# Mutating a nanobody against Acinetobacter single-stranded DNA-binding protein

The starting design was a nanobody that lay across helical and strand residues of its target, the single-stranded DNA-binding protein of Acinetobacter. All structures and binding effects described here were computed, not measured.

Target sequence: MANLNRVTVMGVLGRDPETKQFPNGGSITTFSVATSEHWKDKTTGERKQATEWHRITTNNRLAEIASKYLKKGGKVYIEGSLRTRKWKDQSGSDREVTEIKADELQLL

Starting nanobody, numbered sequentially rather than by an antibody scheme: QVQLQESGGGLVQPGGSLRLSCAASGRGFNIFAMGWFRQAPGKGREFVASINGNGDSIDYTDSVKGRFTISRDNAKNTMYLQMNNLKPEDTATYYCARLTVPFRSSDDEGVHHWGQGTQVTVSS

The two are predicted to dock like this:
């Protein structure tokens, strides 16, 4: 059975990153990256747009770089893998979020 | 397996010119910011020039402005430093670097990876 979990996104931050420091050292910096598609509607001729938001997590050295240098409106290139976190919320409902755990970060 | 390899260093007279090259291996060169640093004997490594992935954002340290030109050829995965009107104070080992941040940053903070270095000596 083959295994491959790779994601590449390049886009723009919608807000400043958020960083969490852990008591034992280490850190996580998170941010969202927008990618957009544009096209012309075949039937109406109208210009259309779709935006996808990608939740990015960075750890340790990459988290420090992201925290220090990335800002709302910044452009970034990310490689990583998809990760899904699951939990129950306050009402007992199942929740999950899919994030990209970055292993490469390039500010543009 | 070498990811960054400099070439083009050598001995040159004051007022002369040299062109350094930095050959990169791997994919995605056109995305990555690149830079040149130099280290004179007994001194720390200092920033010389940087260029972003598509080449439209360039920075230089003050002492080389007007004399050095950084450029890149993304089809050849190569970055260049054209050094004109060389002076004895330009004598150093020159390193190419891949930069995580596409602008001048303090020290080594924004450097992803270093090349091996090439010696430039300016002497009569």
């Amino acid at each position: 059975m083959a295994n491959l979990n790779r994601v590449t996104v390049m886009g723009v931050l919608g807000r400043d990153p958020e960083t969490k420091q852990f008591p034992n050292g280490g850190s996580i910096t998170t941010f969202s990256v927008a990618t957009s598609e544009h096209w012309k509607d075949k039937t109406t001729g109208e210009r259309k747009q779709a935006t996808e938001w990608h939740r990015i997590t960075t750890n340790n050295r990459l988290a420090e770089i992201a925290s220090k240098y990335l800002k709302k409106g910044g452009k970034v290139y990310i490689e990583g893998s998809l990760r899904t976190r699951k939990w129950k919320d306050q009402s007992g409902s199942d929740r999950e979020v899919t994030e990209i755990k970055a292993d490469e970060l390039q500010l543009l | 397996q070498v990811q960054l390899q400099e070439s083009g260093g050598g001995l040159v007279q004051p007022g002369g010119s040299l062109r350094l090259s930095c050959a990169a291996s791997g994919r995605g060169f056109n995305i990555f910011a690149m830079g040149w640093f130099r280290q004179a004997p007994g001194k720390g490594r200092e920033f010389v020039a940087s260029i972003n992935g598509n080449g439209d954002s360039i920075d230089y340290t003050d002492s080389v402005k007007g004399r050095f030109t950084i450029s890149r050829d993304n089809a050849k995965n190569t970055m260049y430093l054209q050094m004109n009107n060389l002076k004895p104070e330009d004598t150093a080992t020159y390193y190419c670097a891949r930069l995580t941040v596409p602008f001048r940053s303090s020290d080594d903070e924004g450097v992803h990876h270093w090349g091996q270095g090439t010696q430039v000596t300016v002497s009569s």

Most contacts came from the binder's CDR3 loop. Its Thr100 rested on target Ile65 and hydrogen-bonded through its backbone to target Gln106 and the backbone of Leu107. Binder Pro102 lay against target Leu107 and Leu108, while binder Val101, Phe103 and Glu109 gathered around target Tyr69. Salt bridges joined binder Arg98 to target Glu104 and binder Glu109 to target Lys68. From CDR1, Ile31 and Phe32 met target Tyr77 and Gln106, respectively. This design was the first lead, and mutations were carried forward only when they improved the prediction.

## Trial 1: p.Pro102Ile

With p.Pro102Ile in CDR3, predicted affinity fell. Proline had touched target Leu107 and Leu108, but the mutant could not be placed reliably. Since isoleucine is also hydrophobic, the loss may reflect proline's shape or its restraint of the backbone.

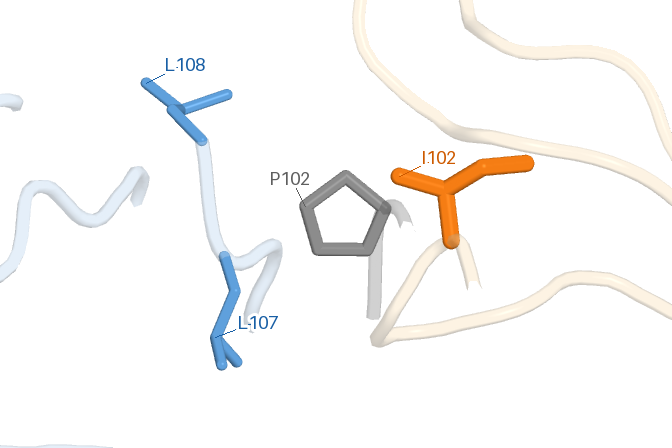
The p.Pro102Ile site, with the old side chain gray, the new one orange, and target Leu107 and Leu108 blue. Only one of the repeated predictions is pictured each time, with dashes for its possible hydrogen bonds; some don't hold up in repeat predictions, and the text doesn't count them.

## Trial 2: p.Ile31Thr + p.Phe103Ile

The p.Ile31Thr + p.Phe103Ile variant was expected to be a much weaker binder. The original residues had rested on target Tyr77 and Tyr69, respectively, and no dependable arrangement emerged for the mutant. Smaller side chains might cover those rings less well, though either mutation could have been responsible.

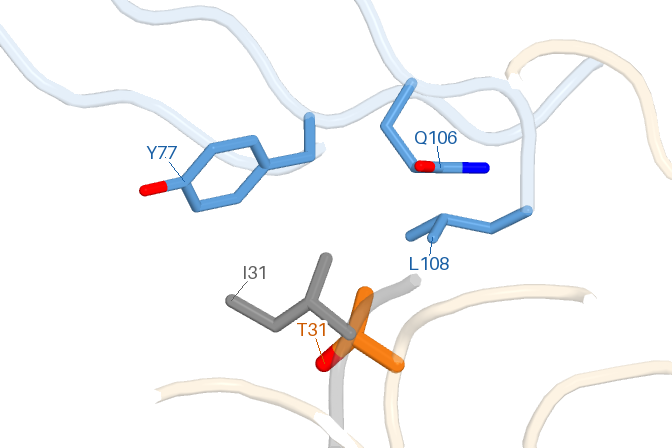
The p.Ile31Thr site beside target Tyr77, Gln106 and Leu108.

## Trial 3: p.Pro102Tyr

The mutation p.Pro102Tyr was expected to reduce affinity. Tyrosine kept proline's contacts with target Leu107 and Leu108, and packing increased elsewhere, so contacts did not explain the decline. Together with the isoleucine result, this suggested that proline's rigid ring suited the loop.

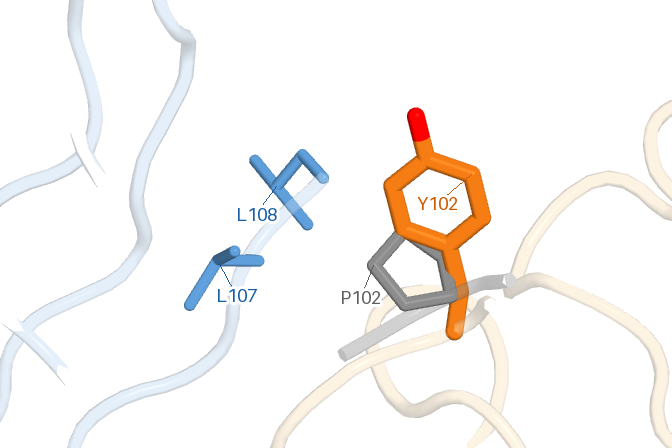
The p.Pro102Tyr site beside target Leu107 and Leu108.

## Trial 4: p.Ala33Gln + p.Leu99Pro

The p.Ala33Gln + p.Leu99Pro variant underperformed in silico. In CDR1, glutamine lost alanine's marginal contact with target Gln106, while in CDR3, proline kept leucine's backbone hydrogen bond to it. CDR1 gained packing elsewhere, but CDR3 lost some against target Lys68, Tyr69 and Leu108, perhaps because the loops settled differently.

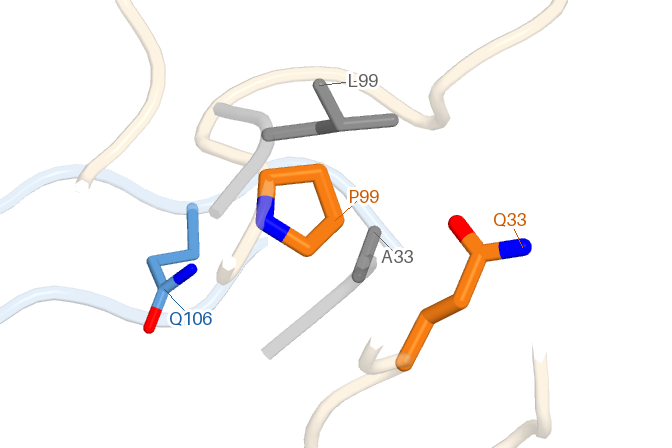
The p.Ala33Gln + p.Leu99Pro sites with target Gln106.

## Trial 5: p.Phe32Val + p.Ser105Arg

Predicted affinity was essentially unchanged by p.Phe32Val + p.Ser105Arg, and the starting design remained the current lead. Valine only grazed target Gln106, where phenylalanine had packed, and neither residue at binder position 105 held a lasting contact. New packing of binder Arg104 on target Tyr69 may have offset losses elsewhere.

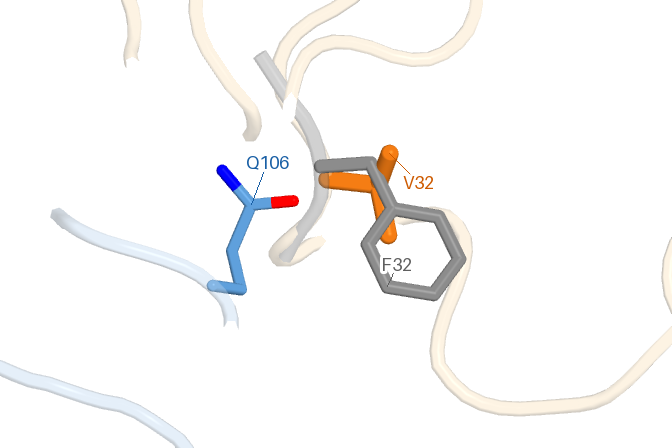
The p.Phe32Val site with target Gln106.

## Trial 6: p.Phe32Thr + p.Leu99His

Combining p.Phe32Thr + p.Leu99His was expected to hurt greatly. Both original residues had contacted target Gln106, phenylalanine by packing and leucine through its backbone. Making both positions more polar may have been costly, but the mutant's placement was too uncertain to show why.

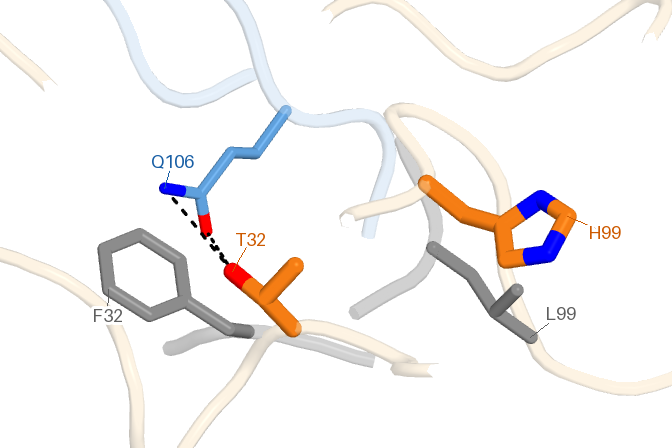
The p.Phe32Thr + p.Leu99His sites around target Gln106.

## Trial 7: p.Thr100Val

With p.Thr100Val, predicted affinity rose, and this variant became the current lead. Valine preserved the packing on target Ile65 and the backbone hydrogen bonds to target Gln106 and Leu107, and it also met target Leu105. Valine resembles threonine in shape but has a methyl group in place of the hydroxyl, which probably suited these hydrophobic neighbors better. Elsewhere, binder Arg27 approached the like-charged target Arg6, and binder Pro102 lost its packing on target Leu108.

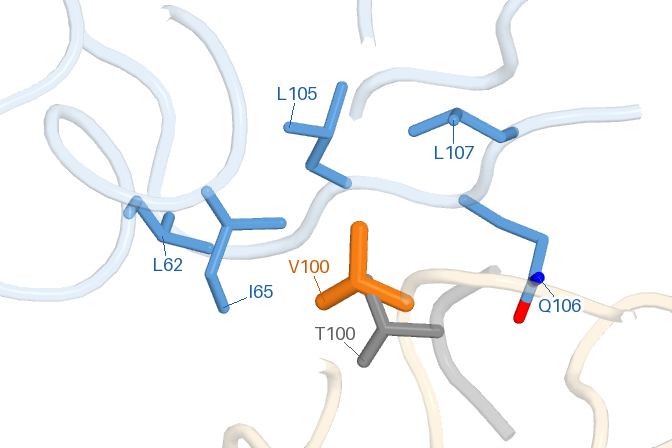
The p.Thr100Val site among target Leu62, Ile65, Leu105, Gln106 and Leu107.

## Trial 8: p.Val100Pro + p.Phe103Tyr

Predicted affinity fell sharply with p.Val100Pro + p.Phe103Tyr. Proline retained backbone hydrogen bonding and contact with target Ile65 but no longer reached target Leu105, while tyrosine stayed against target Tyr69 as phenylalanine had. Lost packing, backbone strain or the added hydroxyl could each have contributed.

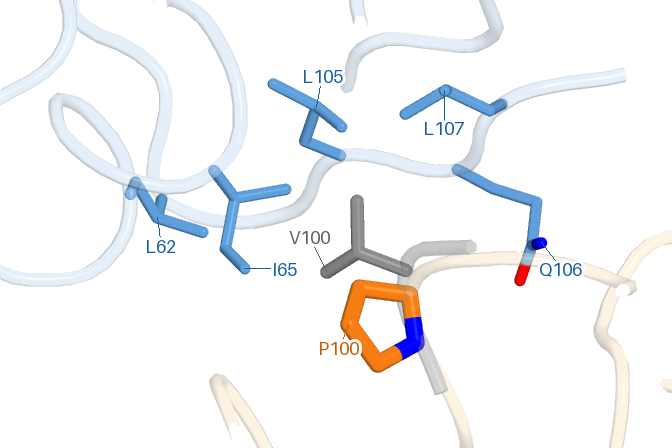
The p.Val100Pro site among target Leu62, Ile65, Leu105, Gln106 and Leu107.

## Trial 9: p.Arg98Lys + p.Glu109Asp

The CDR3 pair p.Arg98Lys + p.Glu109Asp was expected to enhance affinity and joined Val100 in the current lead. Lysine maintained the salt bridge to target Glu104. Aspartate kept the bridge to target Lys68 and the hydrogen bond to target Tyr69 while adding packing against those residues, although binder Leu99 lost its backbone bond to target Gln106. Shorter side chains of the same charge may have fitted more snugly, but neither mutation was tested alone.

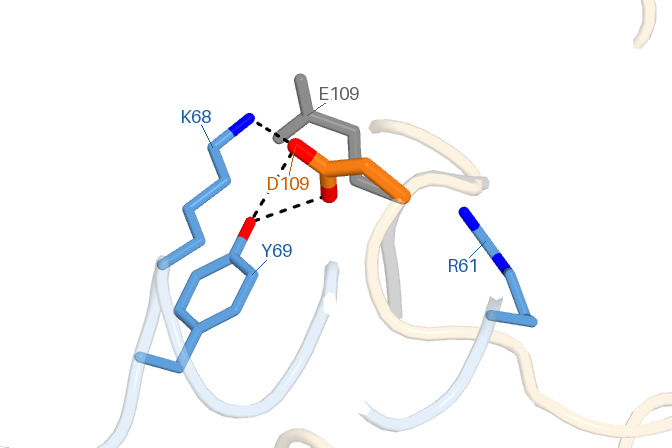
The p.Glu109Asp site with target Arg61, Lys68 and Tyr69.

## Trial 10: p.Val100Arg + p.Val111Asp

The p.Val100Arg + p.Val111Asp variant underperformed by a wide margin in silico. Arginine formed a salt bridge with target Glu104, and aspartate replaced a backbone hydrogen bond to target Arg61 with another bridge. However, valine's packing on target Leu105 disappeared and the nanobody shifted. The new ion pairs may not have repaid the cost of drawing charges out of water and against hydrophobic target Ile65.

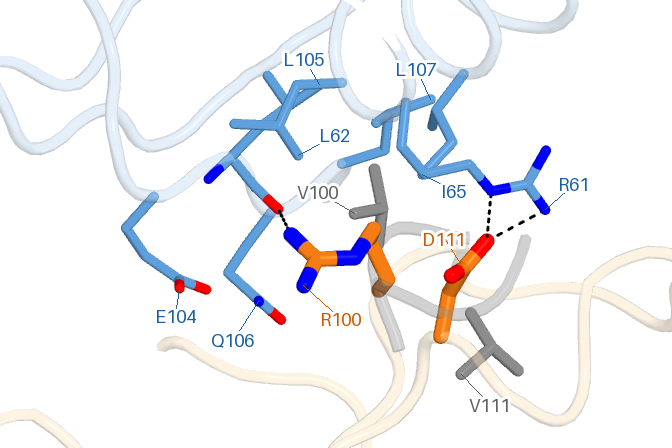
The p.Val100Arg + p.Val111Asp sites with target residues including Arg61, Ile65, Glu104 and Leu105.

## Trial 11: p.Phe32Gln + p.Leu99Ala

Introducing p.Phe32Gln + p.Leu99Ala was expected to reduce affinity substantially. In the current lead, Phe32 lay against target Tyr77, Glu104 and Gln106, whereas glutamine left the tyrosine and merely brushed the others. Binder position 99 made little contact before or after. Losing the broad nonpolar ring was a plausible cause, although leucine might also have supported the loop internally.

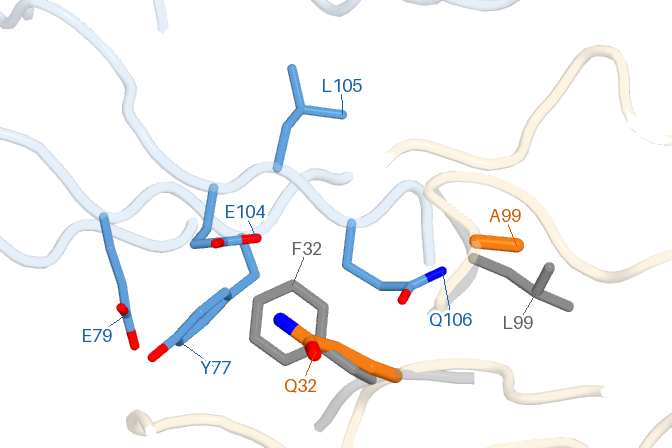
The p.Phe32Gln + p.Leu99Ala sites with target Tyr77, Glu79, Glu104, Leu105 and Gln106.

## Trial 12: p.Phe32Ser + p.Val100Ile

The p.Phe32Ser + p.Val100Ile variant was expected to be a far weaker binder. Isoleucine reproduced valine's contacts, but serine gave up phenylalanine's packing and only skimmed target Gln106. A new salt bridge from binder Arg27 to target Glu79 did not rescue the prediction. The contacts pointed toward binder position 32, without excluding crowding by isoleucine.

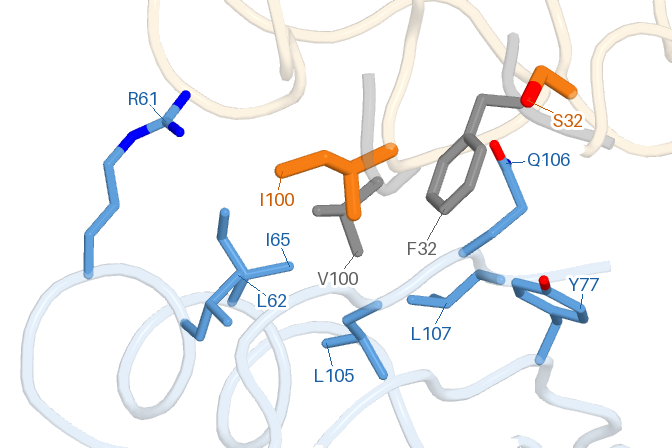
The p.Phe32Ser + p.Val100Ile sites with target residues including Ile65, Tyr77, Leu105 and Gln106.

## Trial 13: p.Leu99Phe + p.Val101Ile

Together, p.Leu99Phe + p.Val101Ile were expected to hurt. Phenylalanine, like leucine, scarcely reached target Leu105 and Gln106. Isoleucine stayed on target Tyr69 and added a backbone hydrogen bond to target Gln106. Binder His112, however, lost its hydrogen bond to target Glu104, possibly because the extra bulk disturbed CDR3.

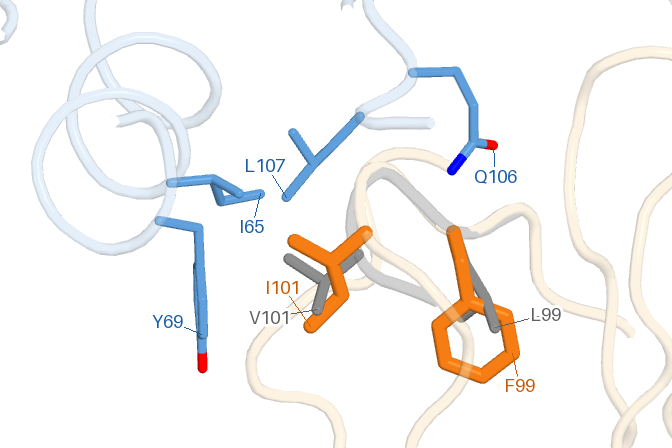
The p.Leu99Phe + p.Val101Ile sites with target Ile65, Tyr69, Gln106 and Leu107.

## Trial 14: p.Gly28Asn + p.Ile58Thr

The p.Gly28Asn + p.Ile58Thr variant outperformed the current lead in silico and replaced it. In CDR1, glycine had hardly engaged target Tyr77 and Glu79. Asparagine, whose amide can both donate and accept hydrogen bonds, bonded to these residues and rested against the tyrosine. Position 58 in CDR2 had no persistent target contact in either form. Asparagine was thus the likelier contributor, though its effect was not isolated.

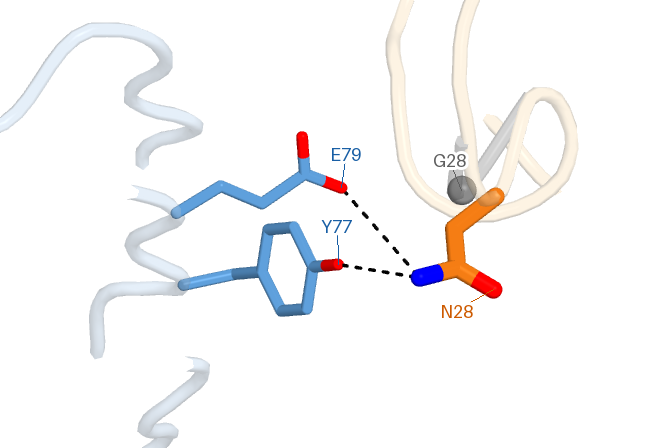
The p.Gly28Asn site beside target Tyr77 and Glu79.

## Trial 15: p.Val100Ala

With p.Val100Ala, predicted affinity held about level, and the current lead kept valine. Alanine preserved the packing on target Ile65 and Leu105 and the backbone hydrogen bonds, although binder Asn28 lost its bond to target Glu79. A small nonpolar side chain apparently sufficed, suggesting that valine's advantage over threonine came from removing the hydroxyl.

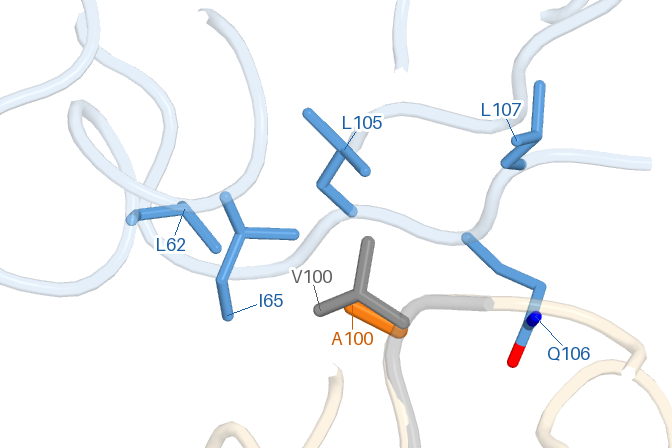
The p.Val100Ala site among target Leu62, Ile65, Leu105, Gln106 and Leu107.

## Trial 16: p.Asn28Gly + p.Val101Thr

After p.Asn28Gly + p.Val101Thr, predicted affinity fell steeply. Restoring glycine removed the hydrogen bonds to target Tyr77 and Glu79. Threonine kept valine's contact with target Tyr69 but brought a hydroxyl to a packing site. The result was consistent with a useful role for asparagine, though both mutations may have carried a cost.

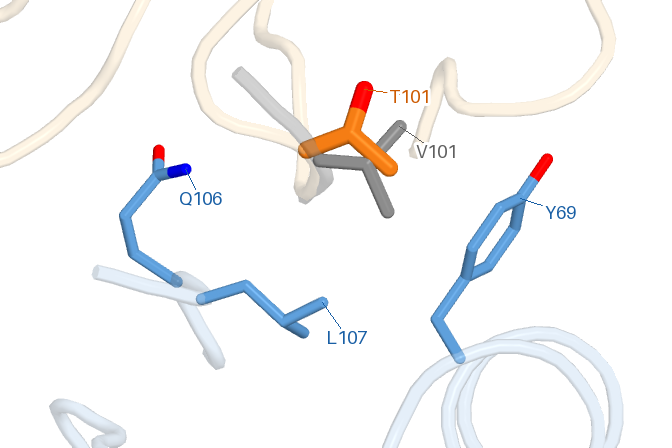
The p.Val101Thr site with target Tyr69, Gln106 and Leu107.

## Trial 17: p.Val100Ile + p.His112Leu

The pair p.Val100Ile + p.His112Leu was expected to hurt severely. Isoleucine again matched valine's contacts. In CDR3, His112 had touched target Leu62 and hydrogen-bonded to target Glu104, whereas leucine could only rest against that glutamate. Binder Asn28 also lost its bond to target Glu79. Depriving a carboxylate of a polar partner may explain the decline, but isoleucine could have shared the blame.

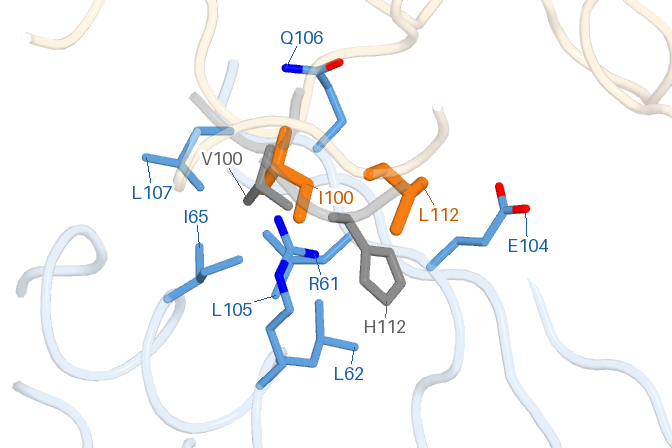
The p.Val100Ile + p.His112Leu sites with target residues including Leu62, Ile65, Glu104 and Leu105.

## Trial 18: p.Ser105Asn + p.Val111Ile

In silico, p.Ser105Asn + p.Val111Ile greatly underperformed the current lead. Binder Ser105 had by now come to touch and hydrogen-bond with target Tyr69, and asparagine lost that hold. Isoleucine kept valine's backbone bond to target Arg61, but hydrogen bonds from binder Asn28 to target Glu79 and binder His112 to target Glu104 disappeared. The larger side chains may have unsettled CDR3 despite some new contacts elsewhere.

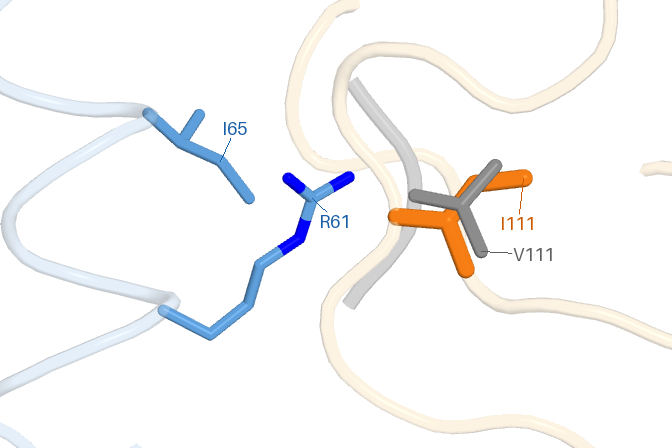
The p.Val111Ile site beside target Arg61 and Ile65.

## The final design: p.Gly28Asn + p.Ile58Thr + p.Arg98Lys + p.Thr100Val + p.Glu109Asp

The best design was the lead established in trial 14. It was expected to be a much stronger binder than the starting nanobody, and its interface was modelled with confidence.

Final sequence: QVQLQESGGGLVQPGGSLRLSCAASGRNFNIFAMGWFRQAPGKGREFVASINGNGDSTDYTDSVKGRFTISRDNAKNTMYLQMNNLKPEDTATYYCAKLVVPFRSSDDDGVHHWGQGTQVTVSS

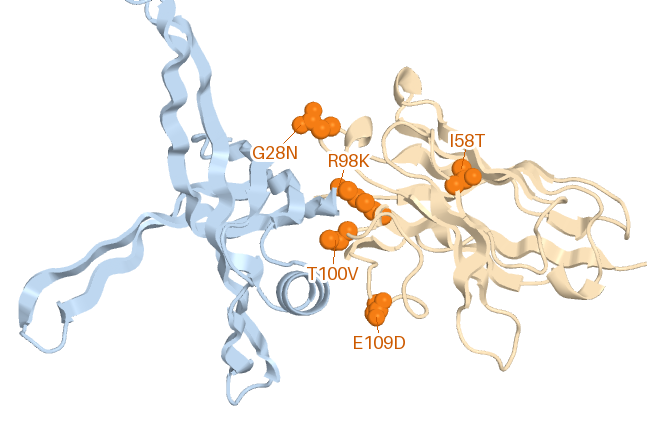
The final complex, with the target pale blue, the binder pale orange and side chains that differ from the start as orange spheres.

## What the target wants from a binder

The predictions favored a CDR3 whose backbone bonded to target Gln106 and Leu107, with a small nonpolar residue, valine or alanine, at binder position 100 against target Ile65 and Leu105. Proline was preferred to isoleucine or tyrosine at binder position 102. These preferences had the most direct support, because they came from single mutations.

Paired mutations suggested the rest. Around target Tyr69, the favored binder had hydrophobic Val101 and Phe103 and small, polar Ser105. Its Asp109 complemented target Lys68, while its Lys98 and His112 supplied charge and hydrogen bonding to target Glu104. In CDR1, the predictions favored Asn28 as a polar partner for target Tyr77 and Glu79, alongside hydrophobic residues at binder positions 31 and 32, with valine tolerated in place of Phe32 in one pairing.

The predictions disfavored designs with polar residues at binder position 32, extra prolines at 99 or 100, or greater bulk or charge at 100. New salt bridges did not rescue variants that had given up nonpolar packing.